# Side-chain swaps in a nanobody against a helix-hairpin-helix protein

Target, a helix-hairpin-helix protein: MTGKPSTLLTARSVSILCGMQQPSAGLPAALGRPAARALEAAGYYVIADLEGASERELLALHGVGPKAIRILRENGVELAP

Starting nanobody, numbered sequentially rather than by an antibody scheme: QVQLVESGGGLVQAGGTLKLSCAASGSYDYIVLMAWYRQAPGKQRELVASITQYGGTNYADSVKGRFTISKDNAENTLYLRMNSLKPEDTAVYYCKALVLQDGRYITYWGQGTQVTVSS

This is the structural model for those sequences.
């Protein structure tokens, strides 16, 4: 650990912590606003929040359809059934 | 490019303890999430535990209270301490890293380490 631990807002990882988000660390832009808002309302703010989440439960969210699920998987998320 | 190397698997008696390690090496901007998955013969791969870049953890219900995920950020090593092992924990355990590199999310998997719990 060589520098300051700006634990929440380092120059490269800025804004992920404390609820701030970097574009590269947030939800994929390809989701579109309806799906992104639905996921955020359910408590998923960054892509890492979705690891292991149930596909069935995500599809039950209004605004989240099969396209959203495909996009999440394309971005490296592994979902449960 | 990231390489993940798991170690620490083996044969253990029911009720026993194992500690798995996963060393990450290579080039990346940073690791967004690391996780342990397991796959028993004839079953789908399932999440065991995950840890985010900010330290948030998640566990499968079947392992809560028995397994602990942790990481050493200075050495980019992921750990899984498994206590009170049961025969149903028998599986190949895989390390996963989701990394950010050049604005893209990239998934890397290790080759897996076998854990066998005998009764």
């Amino acid at each position: 650990m060589t520098g300051k631990p700006s634990t929440l807002l380092t120059a490269r990882s800025v804004s992920i912590l404390c609820g701030m988000q970097q574009p590269s660390a947030g939800l994929p832009a390809a989701l579109g606003r309806p799906a992104a808002r639905a996921l955020e309302a359910a408590g998923y703010y960054v892509i890492a929040d979705l690891e292991g989440a149930s596909e069935r439960e995500l599809l039950a969210l209004h605004g989240v359809g099969p396209k959203a699920i495909r996009i999440l998987r394309e971005n490296g998320v592994e979902l449960a059934p | 490019q990231v390489q993940l190397v798991e170690s620490g698997g083996g044969l253990v008696q029911a009720g026993g303890t194992l500690k798995l390690s996963c060393a990450a090496s290579g080039s990346y901007d940073y690791i967004v999430l690391m996780a342990w998955y397991r796959q028993a013969p004839g079953k789908q791969r399932e999440l065991v535990a995950s840890i985010t870049q900010y330290g948030g953890t998640n566990y499968a219900d079947s392992v809560k209270g028995r397994f602990t995920i942790s990481k050493d950020n200075a050495e980019n090593t992921l750990y899984l301490r498994m206590n009170s092992l049961k025969p149903e924990d028998t599986a190949v355990y895989y390390c996963k890293a989701l990394v950010l590199q050049d604005g893209r999310y990239i998934t890397y998997w290790g080759q897996g380490t076998q854990v066998t719990v005998s009764s």

Every structure and every effect on binding described here was predicted by computation, not measured.

## Candidate 1: Gln53Asp

The binder's Gln53, in CDR2, had no consistent target contact. The predicted effect of Gln53Asp on affinity was beneficial, and this candidate became the baseline. Asp53 found no steady partner either, but the binder shifted and its Tyr54 settled against target Val46. Any benefit was probably indirect.

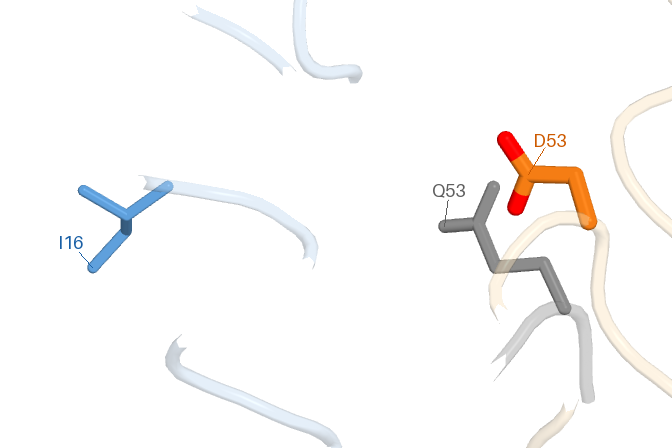
Gln53Asp near target Ile16, with the old side chain gray, the new one orange and the target blue. Each close-up shows one of several predicted models, with close polar atoms joined by dashes; some don't hold up in repeat predictions, and the text doesn't count them.

## Candidate 2: Tyr54Val

Tyr54, in CDR2, lay against target Val46 and hydrogen-bonded to target Asp49. With Tyr54Val introduced, predicted affinity fell, and the swap was dropped. Val54 made no lasting contact, and binder Thr52 lost its packing against target Ala48. In this pose, valine probably could not replace tyrosine's reach and hydroxyl.

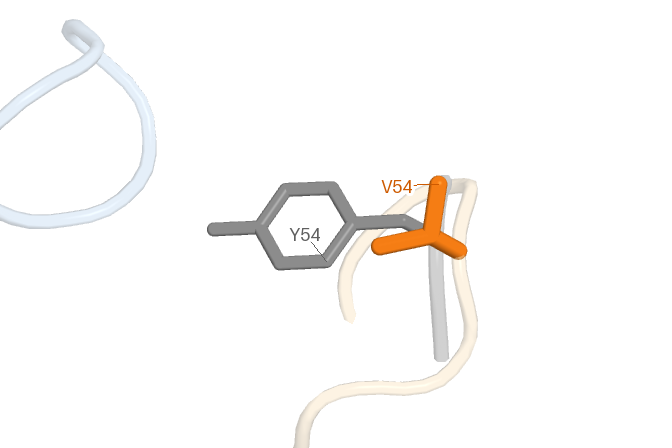
Tyr54Val, with the old binder overlaid on the new pose and no target residue close enough to draw.

## Candidate 3: Thr107Ala

Thr107, in CDR3, hydrogen-bonded to the backbone of target Gly76. Given Thr107Ala, the model expected greatly improved binding, and this became the baseline.

Ala107 rested against Gly76 without the hydrogen bond. The binder repositioned, bringing its Leu98 onto target Ile47 and its Trp109 onto target Glu78, while its Tyr54 eased away from target Val46. A smaller side chain probably allowed a closer fit that was worth more than the lost bond.

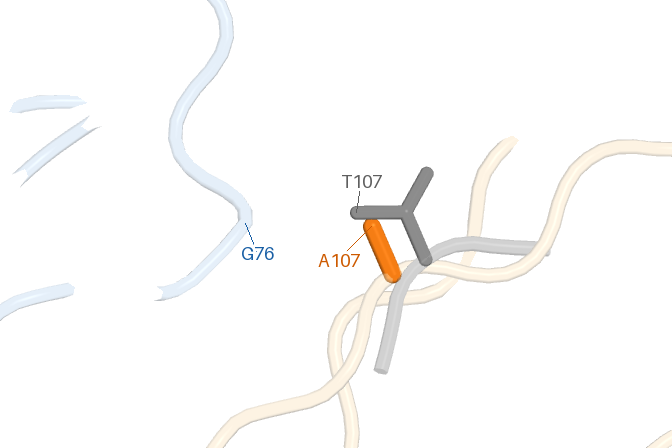
Thr107Ala beside target Gly76.

## Candidate 4: Leu33Thr and Ala107Gly

Leu33, in CDR1, touched target Ala48 and Glu51, while binder Ala107 touched target Gly76. Leu33Thr with Ala107Gly left predicted binding essentially unchanged, and neither was kept. Thr33 retained only Glu51, and Gly107 merely grazed Gly76. New contacts with target Glu78 may have compensated: binder Tyr37 hydrogen-bonded to its backbone, and binder Lys96 packed against it.

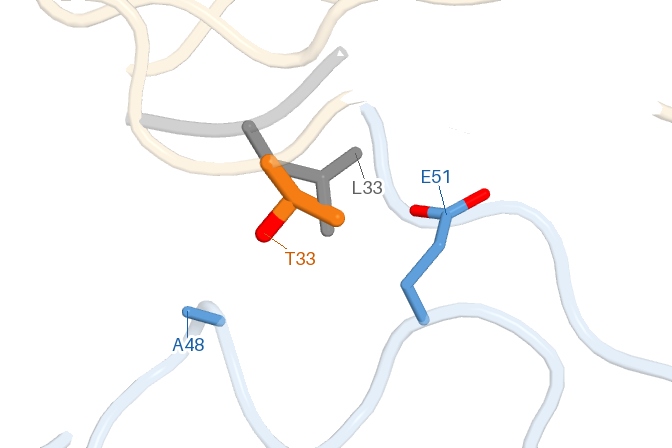
Leu33Thr beside target Ala48 and Glu51.

## Candidate 5: Ala107Ser

The binder's Ala107 sat against target Gly76. After Ala107Ser, computed affinity roughly held, and alanine stayed. Serine made the same contact, suggesting room for a small hydroxyl-bearing side chain.

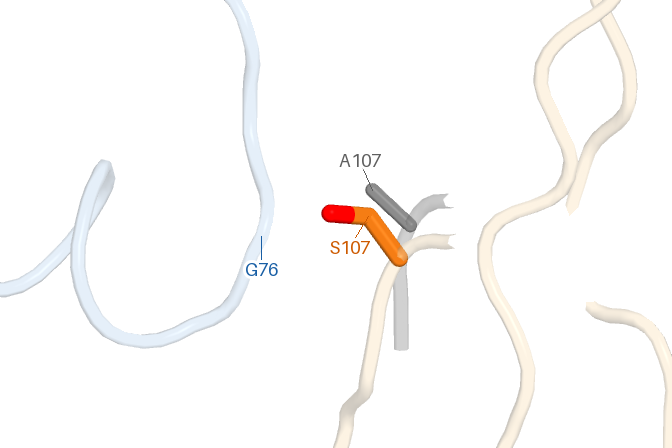
Ala107Ser beside target Gly76.

## Candidate 6: Tyr30Asn and Leu98Met

Tyr30, in CDR1, brushed target Gln22, and Leu98, in CDR3, contacted target Ile47 and Gly76. Tyr30Asn with Leu98Met versus the baseline was a near tie in predicted binding, so neither was adopted. Asn30 had no steady partner, Met98 kept Ile47 but traded Gly76 for target Val77, and binder Tyr54 regained target Val46. Flexible, hydrophobic methionine seemed a workable substitute for leucine.

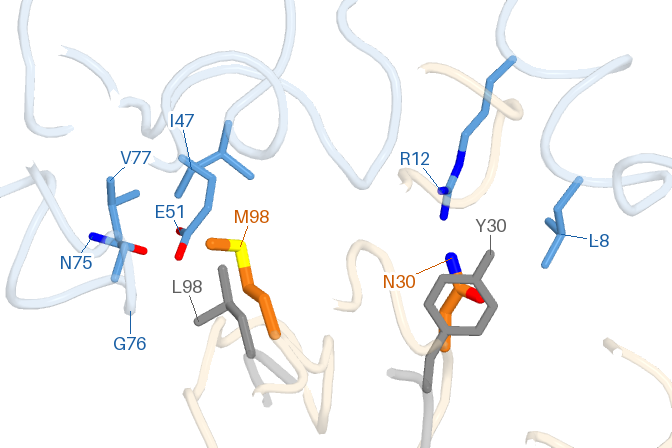
Tyr30Asn and Leu98Met with target residues including Ile47, Gly76 and Val77.

## Candidate 7: Tyr54Phe and Tyr105Phe

Binder Tyr54 only skimmed target Val46 and Asp49, whereas Tyr105, in CDR3, lay against target Ile47 and Asn75. No appreciable effect on affinity was predicted for Tyr54Phe with Tyr105Phe, and both tyrosines stayed. Phe54 lacked a consistent contact, but Phe105 kept both partners. Neither hydroxyl appeared essential here.

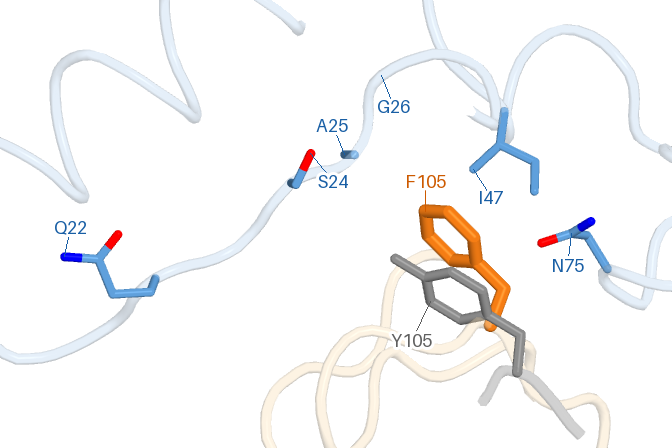
Tyr105Phe with target residues including Ile47 and Asn75.

## Candidate 8: Leu33Ile

The binder's Leu33 rested on target Ala48 and Glu51. With Leu33Ile introduced, modelled affinity held about steady, and the baseline stood. Isoleucine reached the same residues, so this patch apparently tolerated either branching pattern.

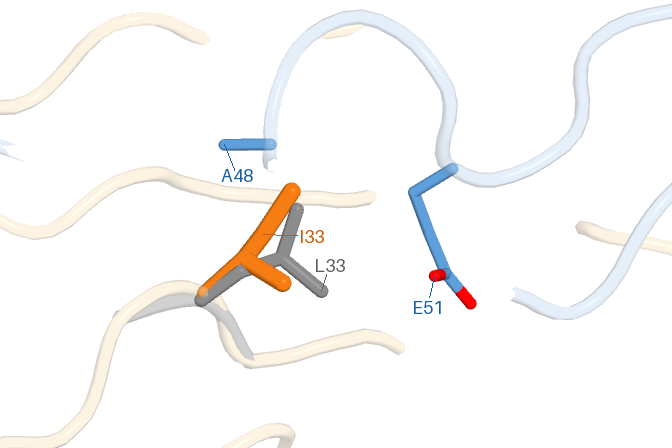
Leu33Ile beside target Ala48 and Glu51, with the old binder overlaid on the new pose.

## Candidate 9: Tyr54Asp

Binder Tyr54 made glancing contact with target Val46 and Asp49. Given Tyr54Asp, the model expected sharply diminished binding, and the swap was discarded. The binder could not be placed reliably, so no new contacts could be read. One plausible cause was repulsion from adding a negative charge beside binder Asp53 and near target Asp49.

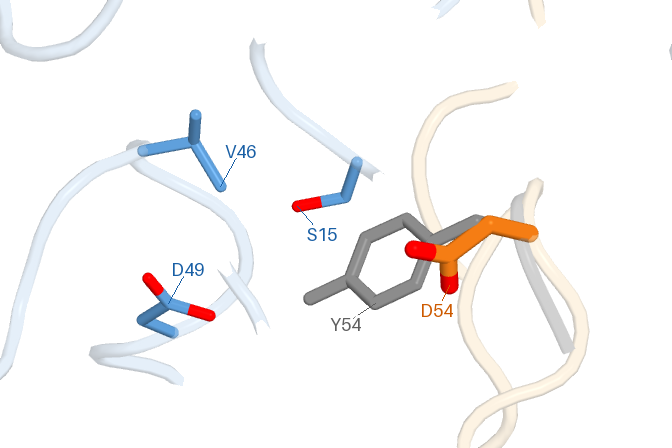
Tyr54Asp overlaid on the earlier pose, with target Ser15, Val46 and Asp49.

## Candidate 10: Ala107His

The methyl side chain of binder Ala107 lay by target Gly76. Ala107His greatly weakened predicted binding and was rejected. Histidine touched Gly76 and hydrogen-bonded to its backbone, but the binder moved and its Leu98 lost target Ile47. As with threonine, the bond apparently failed to repay the cost of extra bulk.

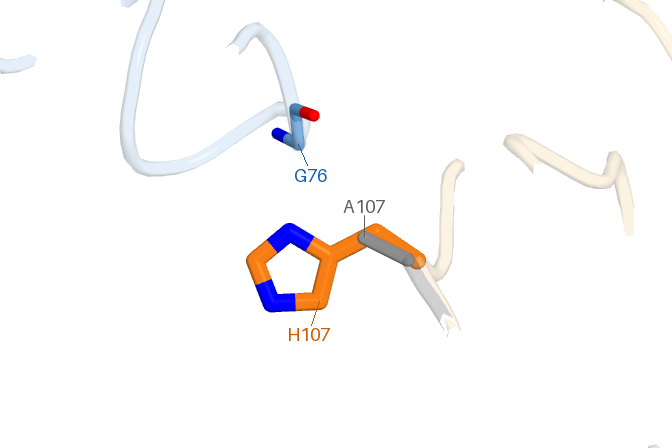
Ala107His beside target Gly76, with the old binder overlaid on the new pose.

## Candidate 11: Leu100Trp and Tyr105Gln

In CDR3, Leu100 contacted target Pro23, and Tyr105 contacted target Ile47 and Asn75. As a result of Leu100Trp and Tyr105Gln, computed affinity decreased steeply, and neither was kept. No trustworthy pose emerged. Tryptophan may have crowded the target loop, or polar glutamine may have suited Ile47 poorly, but the two effects could not be separated.

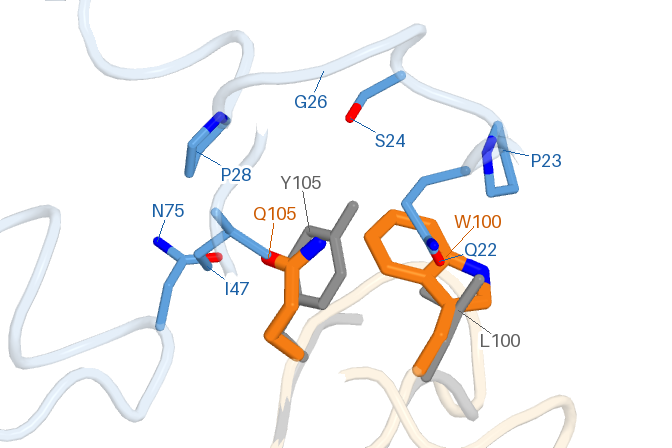
Leu100Trp and Tyr105Gln overlaid on the earlier pose, with target residues including Pro23, Ile47 and Asn75.

## Candidate 12: Lys96Gly

Lys96, in CDR3, packed against target Glu51, formed a salt bridge with it and hydrogen-bonded to the backbone of target Gly76. Lys96Gly versus the baseline gave a large predicted advantage to the baseline, which was retained. The model found no convincing bound arrangement, probably because removing the side chain broke a link to two parts of the target. Glycine may also have loosened the base of the binder's loop.

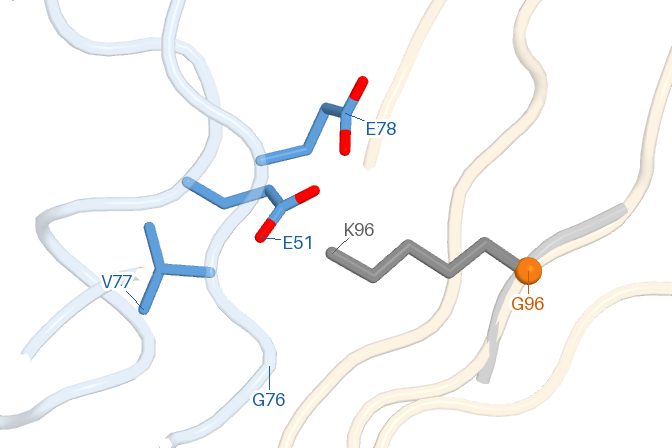
Lys96Gly overlaid on the earlier pose, with target Glu51, Gly76, Val77 and Glu78.

## Candidate 13: Tyr105Leu

Binder Tyr105 leaned on target Ile47 and Asn75. The expected effect of Tyr105Leu on affinity was negligible, and tyrosine stayed. Leucine kept both partners and added target Ala25. Meanwhile, binder Tyr54 regained target Val46 and binder Leu98 lost Ile47. Hydrophobic bulk seemed sufficient at position 105, even without a ring.

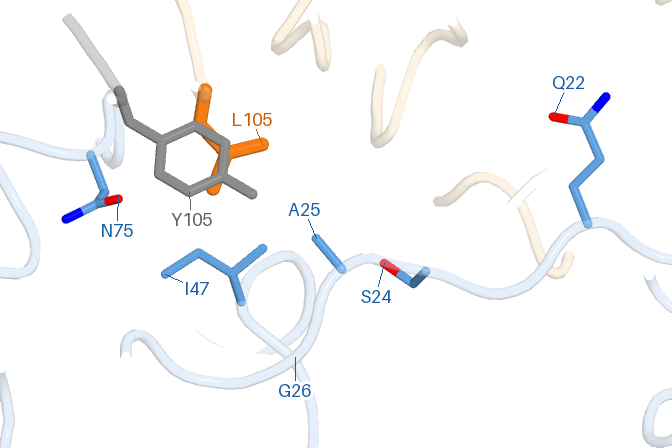
Tyr105Leu with target residues including Ala25, Ile47 and Asn75.

## Candidate 14: Leu98Phe and Tyr105Ile

Binder Leu98 and Tyr105 shared target Ile47 and also touched target Gly76 and Asn75, respectively. With Leu98Phe and Tyr105Ile introduced, predicted affinity fell sharply, and the pair was dropped. The pose was too uncertain to interpret. A rigid ring at 98, branching near the backbone at 105, or both may have spoiled the fit around Ile47.

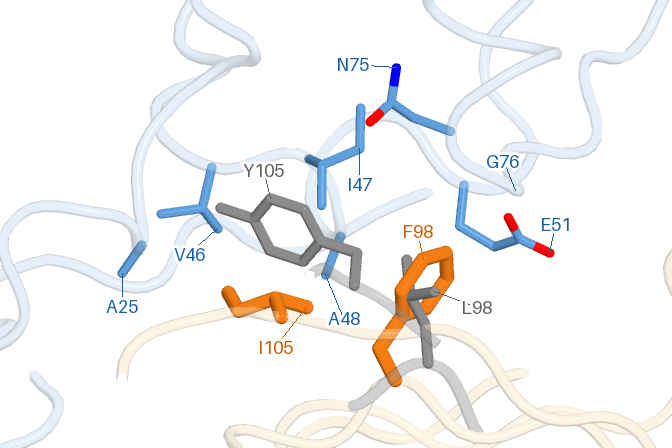
Leu98Phe and Tyr105Ile with target residues including Ile47, Asn75 and Gly76.

## Candidate 15: Thr52Asn and Tyr54Val

In CDR2, Thr52 grazed target Ala48, and Tyr54 grazed target Val46 and Asp49. Given Thr52Asn with Tyr54Val, the model expected improved binding, and both entered the baseline.

Asn52 still only brushed Ala48, and Val54 lightly touched target Gln21, but the pose shifted and binder Tyr105 gained a hydrogen bond to the backbone of target Gly26. Tyr54Val had been unfavorable in candidate 2, when tyrosine had firmer contacts to lose. The reversal could have reflected that loosening after Thr107Ala, the accompanying Asn52, or both.

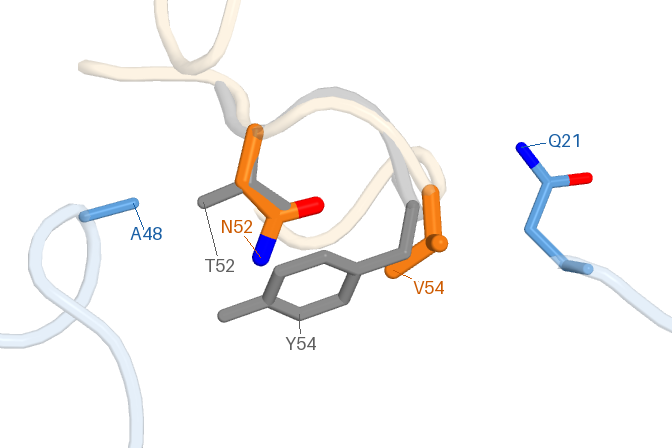
Thr52Asn and Tyr54Val near target Gln21 and Ala48, with the old binder overlaid on the new pose.

## Candidate 16: Val32Ile and Gly56Ser

Val32, in CDR1, touched target Ala48, while Gly56, in CDR2, had no regular partner. Val32Ile with Gly56Ser left modelled binding about the same, and neither was kept. Ile32 retained Ala48 and Ser56 found no steady contact, which may explain the tolerance. Binder Tyr105 lost its bond to target Gly26.

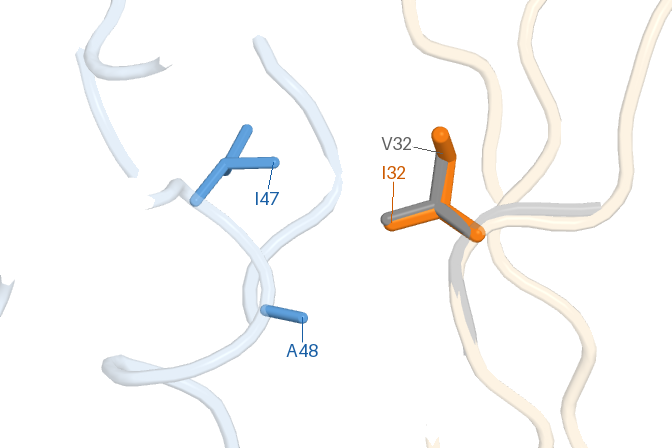
Val32Ile beside target Ile47 and Ala48, with the old binder overlaid on the new pose.

## Candidate 17: Gly56Ser

Binder Gly56 made no lasting target contact. After Gly56Ser alone, predicted affinity roughly held, and glycine stayed. Serine gained no partner, and binder Tyr105 again lost its bond to target Gly26. That bond alone was therefore unlikely to explain the gain in candidate 15.

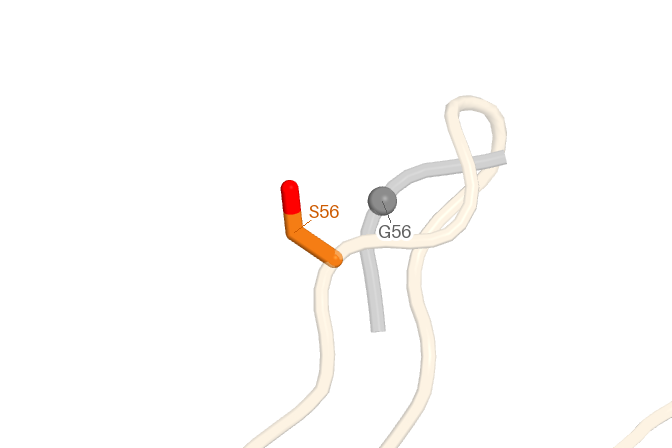
Gly56Ser, with no target residue close enough to draw.

## The final design and what the predictions favored

Candidate 15 was the best design, with predicted binding far better than that of the starting nanobody. It carried Thr52Asn, Gln53Asp, Tyr54Val and Thr107Ala.

Final sequence: QVQLVESGGGLVQAGGTLKLSCAASGSYDYIVLMAWYRQAPGKQRELVASINDVGGTNYADSVKGRFTISKDNAENTLYLRMNSLKPEDTAVYYCKALVLQDGRYIAYWGQGTQVTVSS

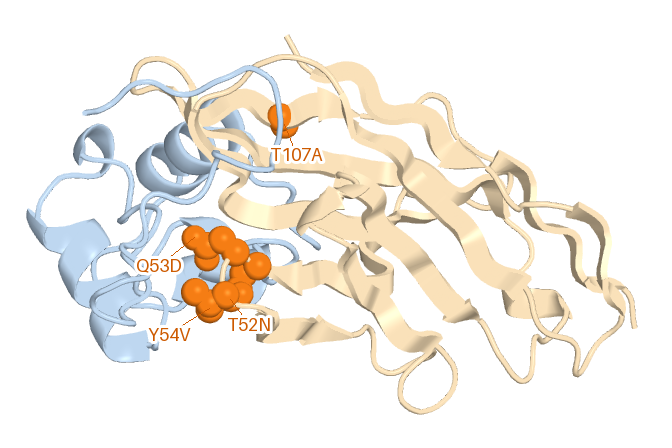
The final complex, with the target pale blue, the binder pale orange and the side chains changed from the start as orange spheres.

The predictions favored a binder that met the target's acidic residues with complementary partners. Binder Lys96 paired with target Glu51 and appeared crucial. Framework Tyr37 also hydrogen-bonded to Glu51, while binder Arg45 formed a salt bridge with target Glu78 and binder Trp109 packed against it, although these three were never swapped.

Around those pairs, the predictions favored hydrophobic packing: binder Val32 and Leu33 on target Ala48, and binder Leu98 and Tyr105 on target Ile47. Methionine was tolerated at 98, as were phenylalanine and leucine at 105. Position 107 needed to be small against target Gly76, with alanine and serine faring alike. In CDR2, the preferred combination was Asn52, Asp53 and Val54, with Asp53 ultimately hydrogen-bonding to target Ser24.

The binder changes that the predictions disfavored were threonine or histidine at 107, aspartate at 54, glycine at 96, and the pairs Leu100Trp with Tyr105Gln and Leu98Phe with Tyr105Ile. Valine at 54 depended on its surroundings, and at 107 a close fit appeared to matter more than a hydrogen bond.